# Fitting an antibody to a mixed polar and hydrophobic toxin surface

A surface that mixes hydrophobic side chains, charges and exposed backbone poses a chemical problem: a binder must cover the nonpolar parts while finding partners for the polar groups it buries. The target here, a type II toxin-antitoxin system RelE/ParE family toxin from Eggerthellaceae, offers such a surface, largely on helix and loops. All structures and outcomes below are computed predictions, and none is a laboratory measurement.

Target sequence: MTGEEARPYQVLLTEGAKQTYKRIPSGKALNRIDRMLDVLDTVPDIGSVYRPLYEAATPPFELKVVYADRYGIYYRVLEEIGQVHVYYIEDQRRDPLNRFSC

Starting antibody Fv: VH: QVQLVQSGAEVKKPGASVKVSCKASGYTFTSFLINWMRQAPGQGLEWMGWIFPDPGFTTYADKFQGRVTFTLDTSISTAYMELSRLRSDDTAVYYCARGGGNRTYLAYWGQGTLVTVSS VL: DVVMTQSPLSLPVTLGQPASISCRSSQSLLDSNGKNYLHWYLQKPGQSPQLLIYLASNRASGVPDRFSGSGSGTDFTLKISRVEAEDVGVYYCMQTVSEPFTFGQGTKLEIK

Folding the sequences together gives this model.
Amino acid sequence: MTGEEARPYQVLLTEGAKQTYKRIPSGKALNRIDRMLDVLDTVPDIGSVYRPLYEAATPPFELKVVYADRYGIYYRVLEEIGQVHVYYIEDQRRDPLNRFSC
Amino acid sequence: QVQLVQSGAEVKKPGASVKVSCKASGYTFTSFLINWMRQAPGQGLEWMGWIFPDPGFTTYADKFQGRVTFTLDTSISTAYMELSRLRSDDTAVYYCARGGGNRTYLAYWGQGTLVTVSS
Amino acid sequence: DVVMTQSPLSLPVTLGQPASISCRSSQSLLDSNGKNYLHWYLQKPGQSPQLLIYLASNRASGVPDRFSGSGSGTDFTLKISRVEAEDVGVYYCMQTVSEPFTFGQGTKLEIK
């Protein structure tokens, strides 16, 4: 049983990420986000370590990012408990200085 | 036993398209990423992107964006890679590969498909 | 893009002797989960690549224990304790910490 079996992770959104999701007006965008969250359910490692271009766009802790069209999904993987925590869902056309705000 | 069996070699002219198939067996097709790579003659490996069969989500390396399309036929556990507007520098062996576990390393590889683009 | 640099590019080795291949990345491959997303493959002559080592140090199923991987961050090493004839081929390192996923340029191991 050496890493060959795929097992699902539990994908959980923070309250902030849930509120951003609910405010997205496009059903097409929500569908793409949902499909990407399903990938993270199985292969959370496919995201890249997010490396911002400048300090003001730095999230409060190290995150991985995946993209569903123009939306970035920013998350951590908690391997010991099999969970993926989605902290932010951010429109990539938004000014980077306004990302990751409360 | 996991196997990935690819379609046979192809000869194409510049400007044409090619579609390579990758038939999977020995595992639950919808549970794993399929990655596509290529290797030009005498050269190293180049990653082209991946597809996750359920729900059919794709990502392409920027270099191939707009020319490559990954598709599936889940009823026959088969992935496809189509590359359009072929150039002579697209001559390469094309590989599909499945990830291991919940990870991104490439545990199982197809045998490769030579695509030759010449005038 | 994360650039992967292997050395040496050509490695002639006497049967039964050790071999060592270096892989250096332009960015850290260490994730916040403590794992290094660096993998090693062997492409034997006329064959497709096969996985040897995943996550820097884990041997893939069926890979002999004479193969070992080590390193962290930006510097990684594949070692073969005693080279056998079947080890001939081209060795590649690959990173999967950041898209696009990238490979080193390859190290051709030959028996001299």

Numbering is sequential along each chain. Each variant is built on and compared with the incumbent, the best design so far.

## Heavy-chain N102R + R103K + light-chain E99H

Heavy-chain N102R + R103K + light-chain E99H underperforms in silico. In CDR-H3, N102 rests against target A6, R7 and Y9 and hydrogen-bonds to the backbone of R7 and T42, whereas arginine only grazes the site. K103 keeps the salt bridges to target D45 and E79, and H99 keeps a backbone bond to target S48. Position 102 is thus the likeliest cause, though not isolated. The start remains the incumbent.

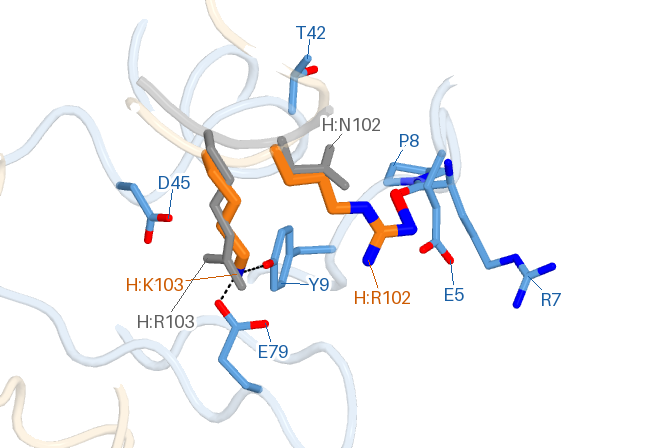
Heavy-chain N102R + R103K near target R7, Y9, T42, D45 and E79, with old side chains gray, new ones orange and target residues blue. The close-ups each come from a single predicted structure, whose polar contacts are dashed; the description keeps to bonds found in a majority of the models.

## Light-chain V97I

Light-chain V97I is predicted to be neutral. The CDR-L3 valine skims target G47, S48 and V49, while isoleucine settles against V49 with a hydrogen bond between the backbones. The closer contact brings no clear advantage, so valine stays.

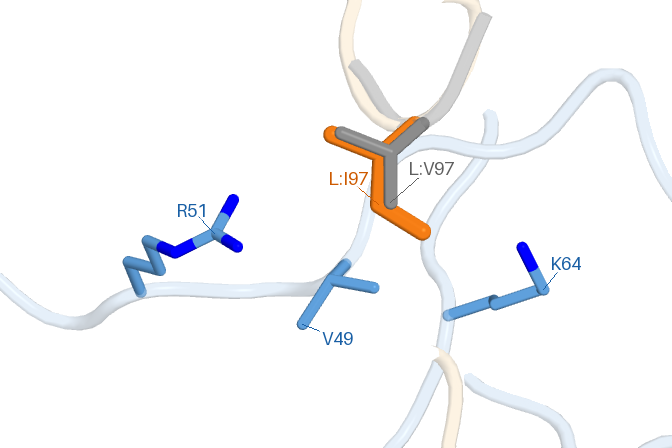
Light-chain V97I beside target V49, R51 and K64.

## Light-chain S28E

Light-chain S28E is expected to enhance affinity greatly. Both residues bond to target R51 through their backbone. Further along CDR-L1, S32 gains hydrogen bonds to target E62 and N33 to the backbone of target V77, although heavy-chain F57 loses target V39. Glutamate may help through attraction to R51 or by reseating the loop, but it forms no modelled salt bridge. This variant becomes the incumbent.

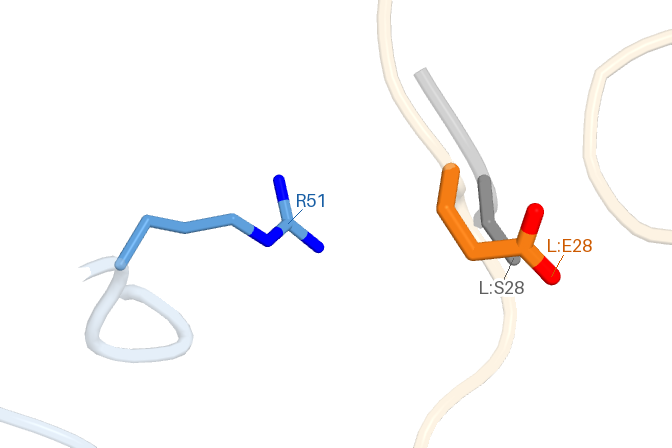
Light-chain S28E beside target R51.

## Heavy-chain G101H

The predicted effect of heavy-chain G101H is strongly negative. The CDR-H3 glycine hardly reaches target E4, while histidine contacts E4, E5 and A6 and bonds to the E5 backbone. These gains do not explain the result; perhaps the bulky ring strains the loop. The incumbent stands.

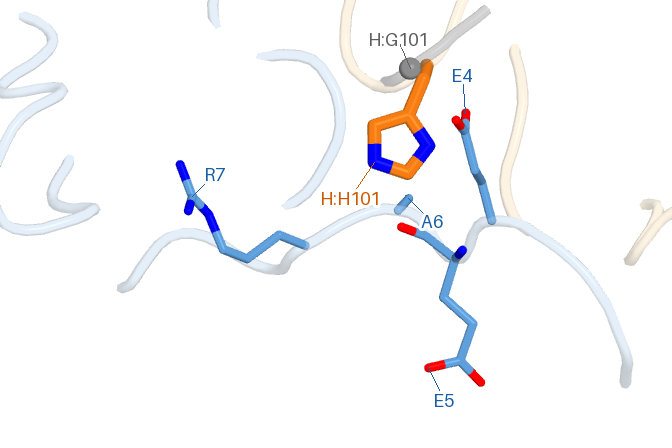
Heavy-chain G101H near target E4, E5, A6 and R7.

## Heavy-chain P55N + G101P + light-chain F101W

Heavy-chain P55N + G101P + light-chain F101W outperforms the incumbent in silico. In CDR-H2, N55 gives up proline's contact with target D38 but adds hydrogen bonds to R35. Heavy-chain P101 lies against target E4 and A6 and may stiffen CDR-H3. The larger light-chain W101 meets target I46, which phenylalanine only brushed. All three mutations are carried forward, their separate contributions unknown.

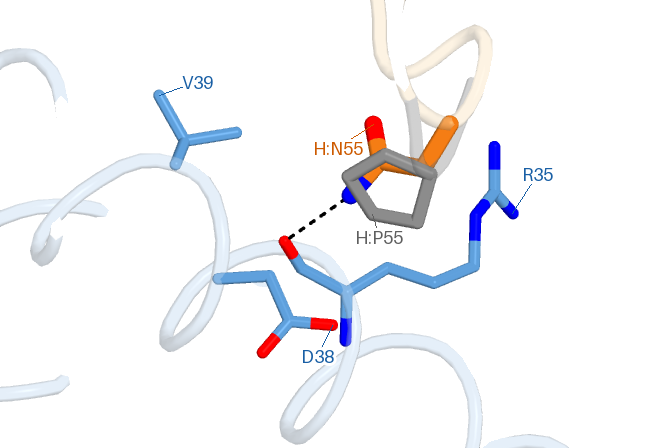
Heavy-chain P55N beside target R35, D38 and V39.

## Heavy-chain F57L + light-chain E28S + S32D

Heavy-chain F57L + light-chain E28S + S32D is expected to reduce affinity sharply, and no reliable complex is predicted. The variant removes a ring lying across target R32, R35 and M36, reverses the favorable S28E, and puts an acid where serine bonded to target E62. Any of these could contribute, and none is kept.

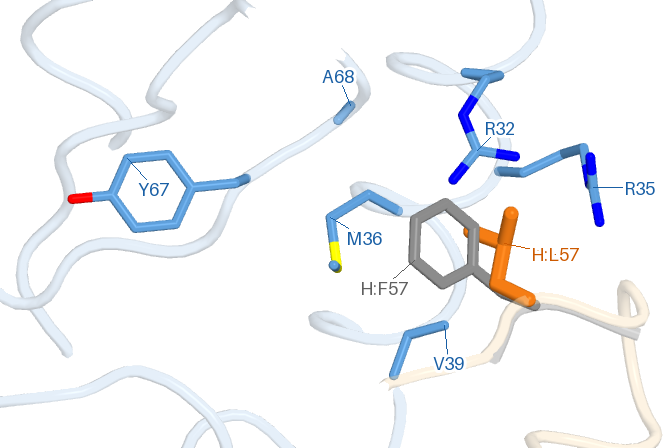
Heavy-chain F57L, laid onto the earlier design's pose, near target R32, R35 and M36.

## Heavy-chain N102W + light-chain L30N + T96Y

Heavy-chain N102W + light-chain L30N + T96Y underperforms badly in silico, leaving the binding mode uncertain. In the incumbent, light-chain L30 has no stable target contact and T96 only grazes target D45. Suspicion falls on losing N102's bonds to the target backbone, although the light-chain mutations could disturb their own loops. All are dropped.

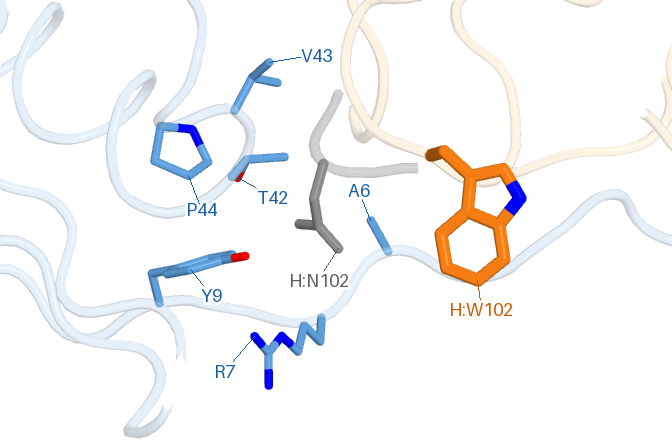
Heavy-chain N102W, laid onto the earlier design's pose, near target R7, Y9 and T42.

## Heavy-chain L33E

Heavy-chain L33E has a large negative predicted effect and is rejected. The CDR-H1 leucine sits against target V43, while the variant cannot be placed with confidence. Burying a carboxylate on this nonpolar patch would probably cost hydration without supplying a partner.

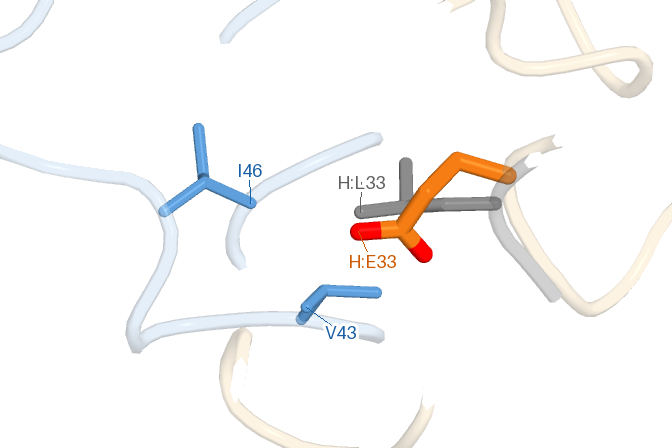
Heavy-chain L33E, overlaid on the earlier design's pose, beside target V43 and I46.

## Heavy-chain N102F

Heavy-chain N102F is expected to reduce affinity greatly, with no dependable pose. Here position 102 changes alone. Phenylalanine is larger than asparagine and cannot reproduce its hydrogen bonds to the backbone of target R7 and T42, suggesting that this niche needs a compact amide. Asparagine stays.

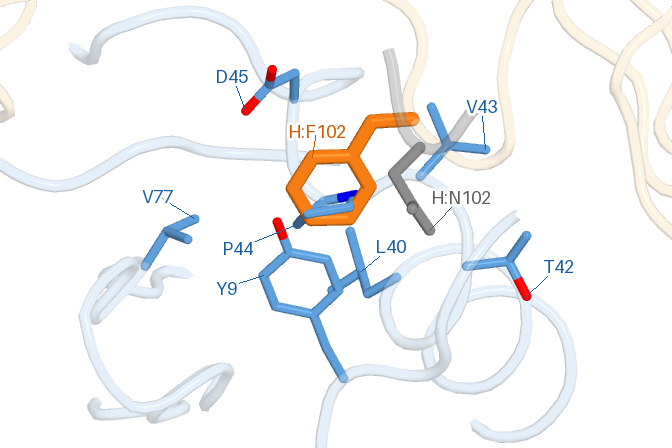
Heavy-chain N102F, overlaid on the earlier design's pose, near target Y9, T42 and P44.

## Heavy-chain Y27L

For heavy-chain Y27L, the predicted effect is strongly negative. The CDR-H1 tyrosine makes only glancing contact with target G3; leucine makes no steady contact, and the pose shifts. So small a loss hardly explains the outcome, and the ring may instead support the loop's shape. Tyrosine is retained.

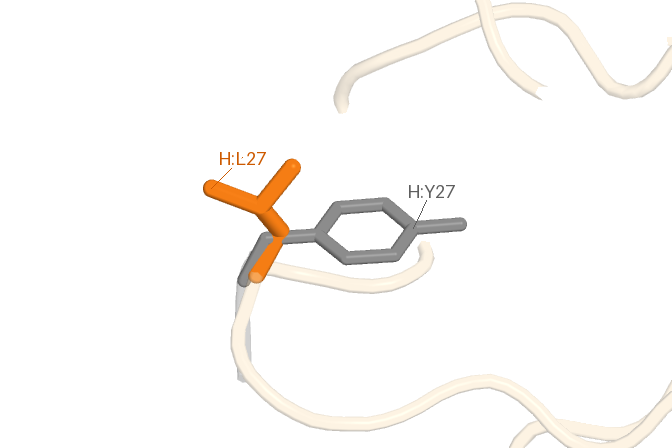
Heavy-chain Y27L, with the old binder laid onto the new pose and no target residue near enough to draw.

## Heavy-chain L33V

Heavy-chain L33V underperforms severely in silico and yields no trustworthy complex. Valine is still hydrophobic, but it is shorter and branches nearer the backbone. Leucine's reach and shape therefore seem to matter against target V43, and it stays.

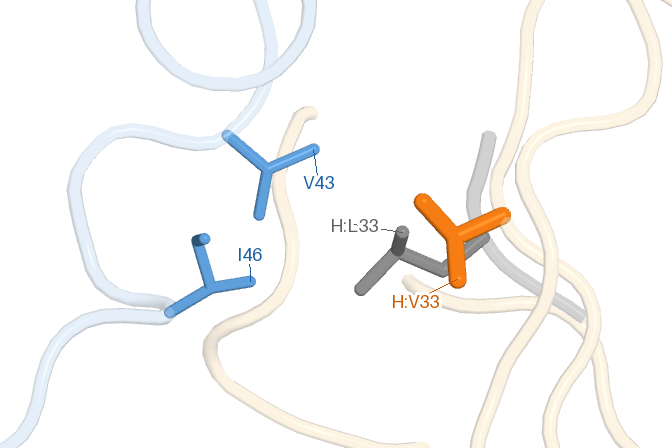
Heavy-chain L33V, laid onto the earlier design's pose, beside target V43 and I46.

## Heavy-chain T104H

Heavy-chain T104H leaves predicted affinity about the same. Histidine preserves this CDR-H3 position's contacts with target D45 and I46 and adds a bond to the D45 backbone. Heavy-chain L33 also reaches target I46, and W50 reaches target M36. These additions bring no evident net gain, so the incumbent holds.

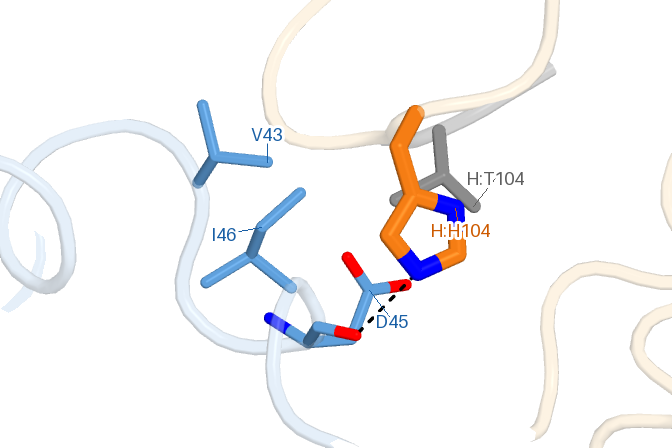
Heavy-chain T104H near target V43, D45 and I46.

## Heavy-chain D54K

The predicted effect of heavy-chain D54K is positive. Neither residue at this CDR-H2 position contacts the target steadily, but heavy-chain L33, W50 and P101 gain contacts with target I46, M36 and E5, respectively. Similar gains at L33 and W50 did not help T104H, so the benefit may be electrostatic, with lysine replacing an acid near target D41. This variant becomes the incumbent.

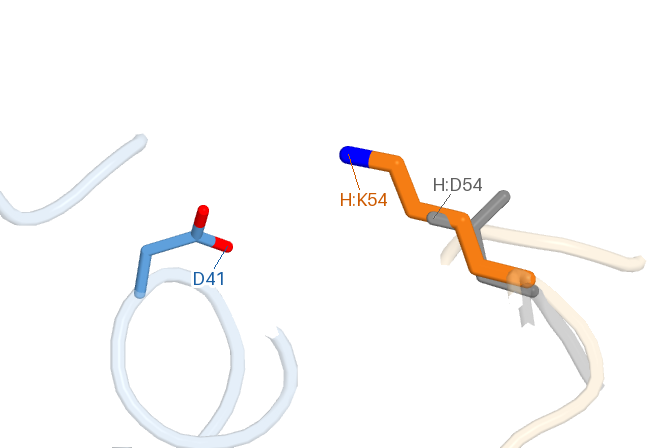
Heavy-chain D54K near target D41.

## Heavy-chain F52V + N102D + light-chain V97W

A steep reduction in affinity is expected from heavy-chain F52V + N102D + light-chain V97W, whose pose is unresolved. F52V removes a ring from target V39 and T42, and V97W adds bulk where valine now fits against target V49. Aspartate matches asparagine's size but adds charge and lacks its hydrogen-bond donor. The causes cannot be separated, and the variant is discarded.

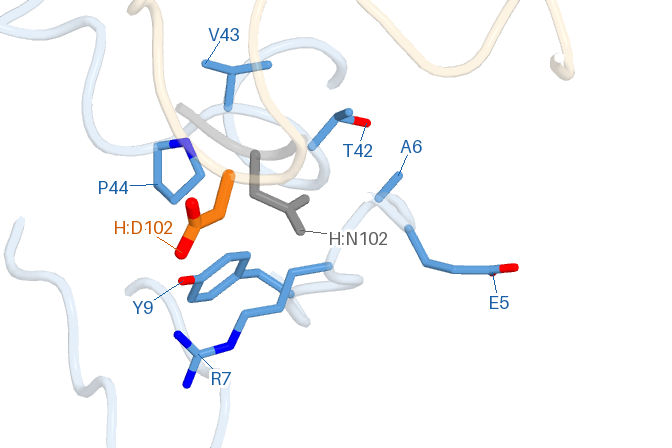
Heavy-chain N102D near target A6, R7, Y9 and T42.

## Heavy-chain N55F + N102L + light-chain N33Q

Heavy-chain N55F + N102L + light-chain N33Q underperforms by a wide margin in silico. F55 and L102 still touch the target but lose the hydrogen bonds to its R35, R7 and T42. Light-chain Q33 bonds to the backbone of target E79 instead of V77, and heavy-chain W50 loses target M36 and V39. New salt bridges elsewhere, including heavy-chain K54 to target D38, apparently cannot compensate. The asparagines stay.

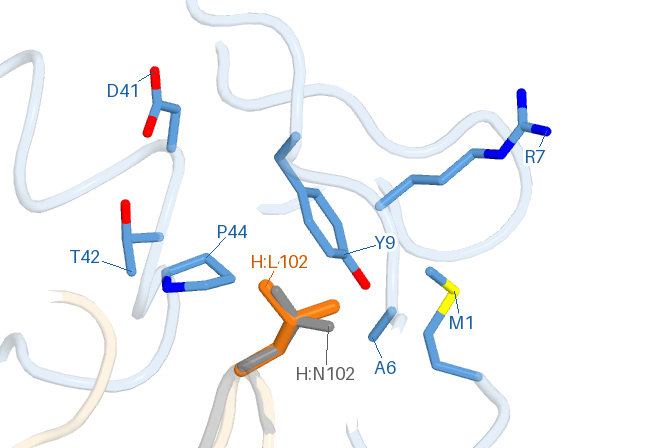
Heavy-chain N102L near target A6, Y9, T42 and P44.

## Light-chain S98Q

Light-chain S98Q performs on a par with the incumbent in silico. Glutamine leans on target S48, which the CDR-L3 serine scarcely meets. The position seems to tolerate a longer polar side chain without benefiting, and the mutation is not adopted.

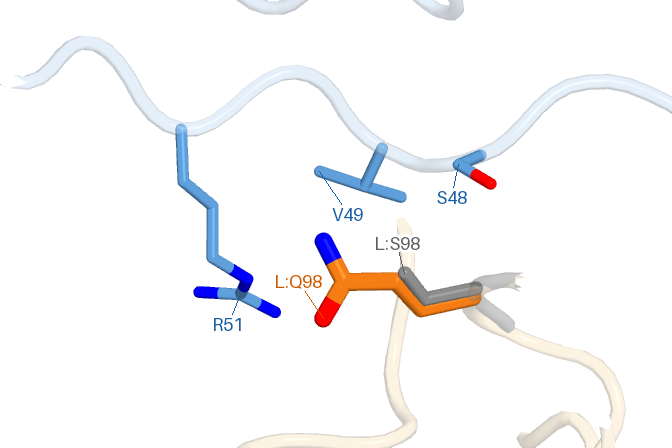
Light-chain S98Q beside target S48, V49 and R51.

## Heavy-chain W50R + F57P + P101D

Heavy-chain W50R + F57P + P101D has a strongly negative predicted effect. W50 spans target M36, V39 and I46, of which arginine keeps only I46. P57 touches target R35 and V39 but loses R32 and M36, while D101 brings negative charge close to target E4. Reduced nonpolar coverage and repulsion are both plausible causes. The incumbent stands.

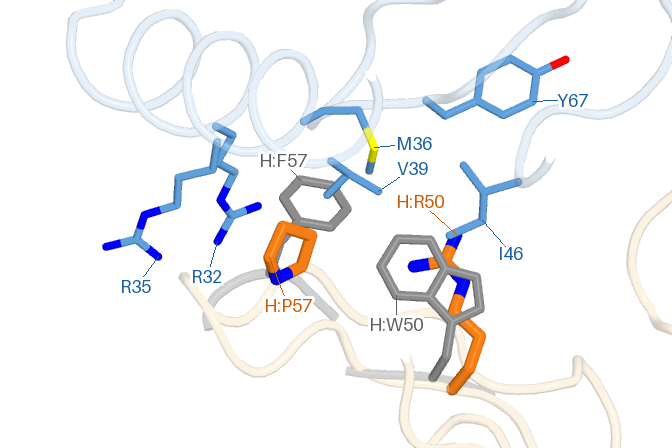
Heavy-chain F57P + W50R near target R32, R35, M36, V39 and I46.

## Heavy-chain L33I + W50L + R103N

Heavy-chain L33I + W50L + R103N is expected to reduce affinity. I33 keeps target V43 but loses I46, and L50 retains only target I46. N103 hydrogen-bonds to target D45 but forfeits arginine's salt bridges to D45 and E79. These losses seem to outweigh new salt bridges from heavy-chain K54 to target D41 and light-chain K35 to target D45. None of the mutations is kept.

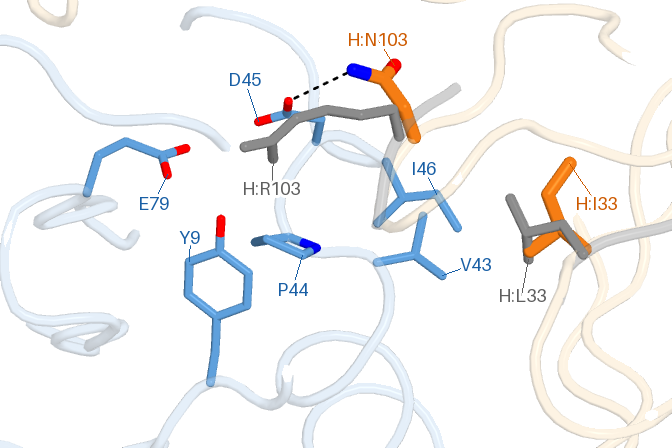
Heavy-chain R103N + L33I near target V43, D45, I46 and E79.

## The resulting design

The best design carries heavy-chain D54K + P55N + G101P + light-chain S28E + F101W. It far outperforms the start in silico, and its interface is predicted with confidence.

Final sequence: VH: QVQLVQSGAEVKKPGASVKVSCKASGYTFTSFLINWMRQAPGQGLEWMGWIFPKNGFTTYADKFQGRVTFTLDTSISTAYMELSRLRSDDTAVYYCARGGPNRTYLAYWGQGTLVTVSS VL: DVVMTQSPLSLPVTLGQPASISCRSSQELLDSNGKNYLHWYLQKPGQSPQLLIYLASNRASGVPDRFSGSGSGTDFTLKISRVEAEDVGVYYCMQTVSEPWTFGQGTKLEIK

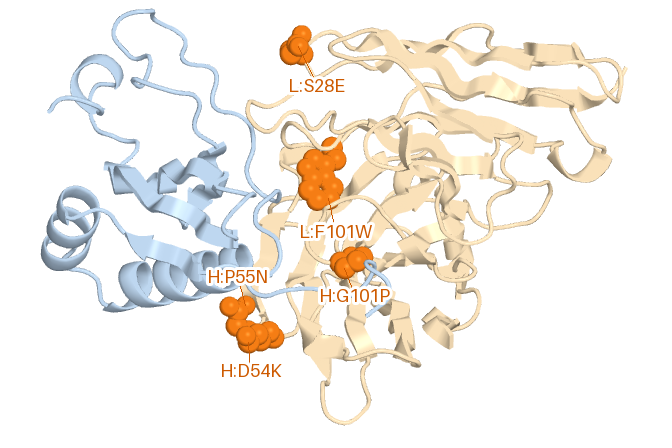
The final complex, with the target pale blue, the binder pale orange and side chains that differ from the start as orange spheres.

## What this target wants from a binder

The predictions favor broad nonpolar coverage of target M36, V39, V43 and I46, supplied by heavy-chain L33 and the rings of heavy-chain W50, F52 and F57 and light-chain W101. The case for leucine rests on single mutations, while the rings change only in combinations.

Around this patch, they favor well-placed polar groups: heavy-chain N102 for the backbone of target R7 and T42 and, less certainly, heavy-chain N55 for target R35 and a positive residue at heavy-chain 103 for target D45 and E79. Light-chain E28 near target R51 and heavy-chain K54 near target D41 are favored even without direct salt bridges.

The predictions argue against replacing heavy-chain N102, shortening or charging heavy-chain L33, removing the ring of heavy-chain Y27, or placing histidine, and perhaps an acid, at heavy-chain 101, where proline is accommodated. Added contacts alone are a poor guide to predicted affinity on this surface.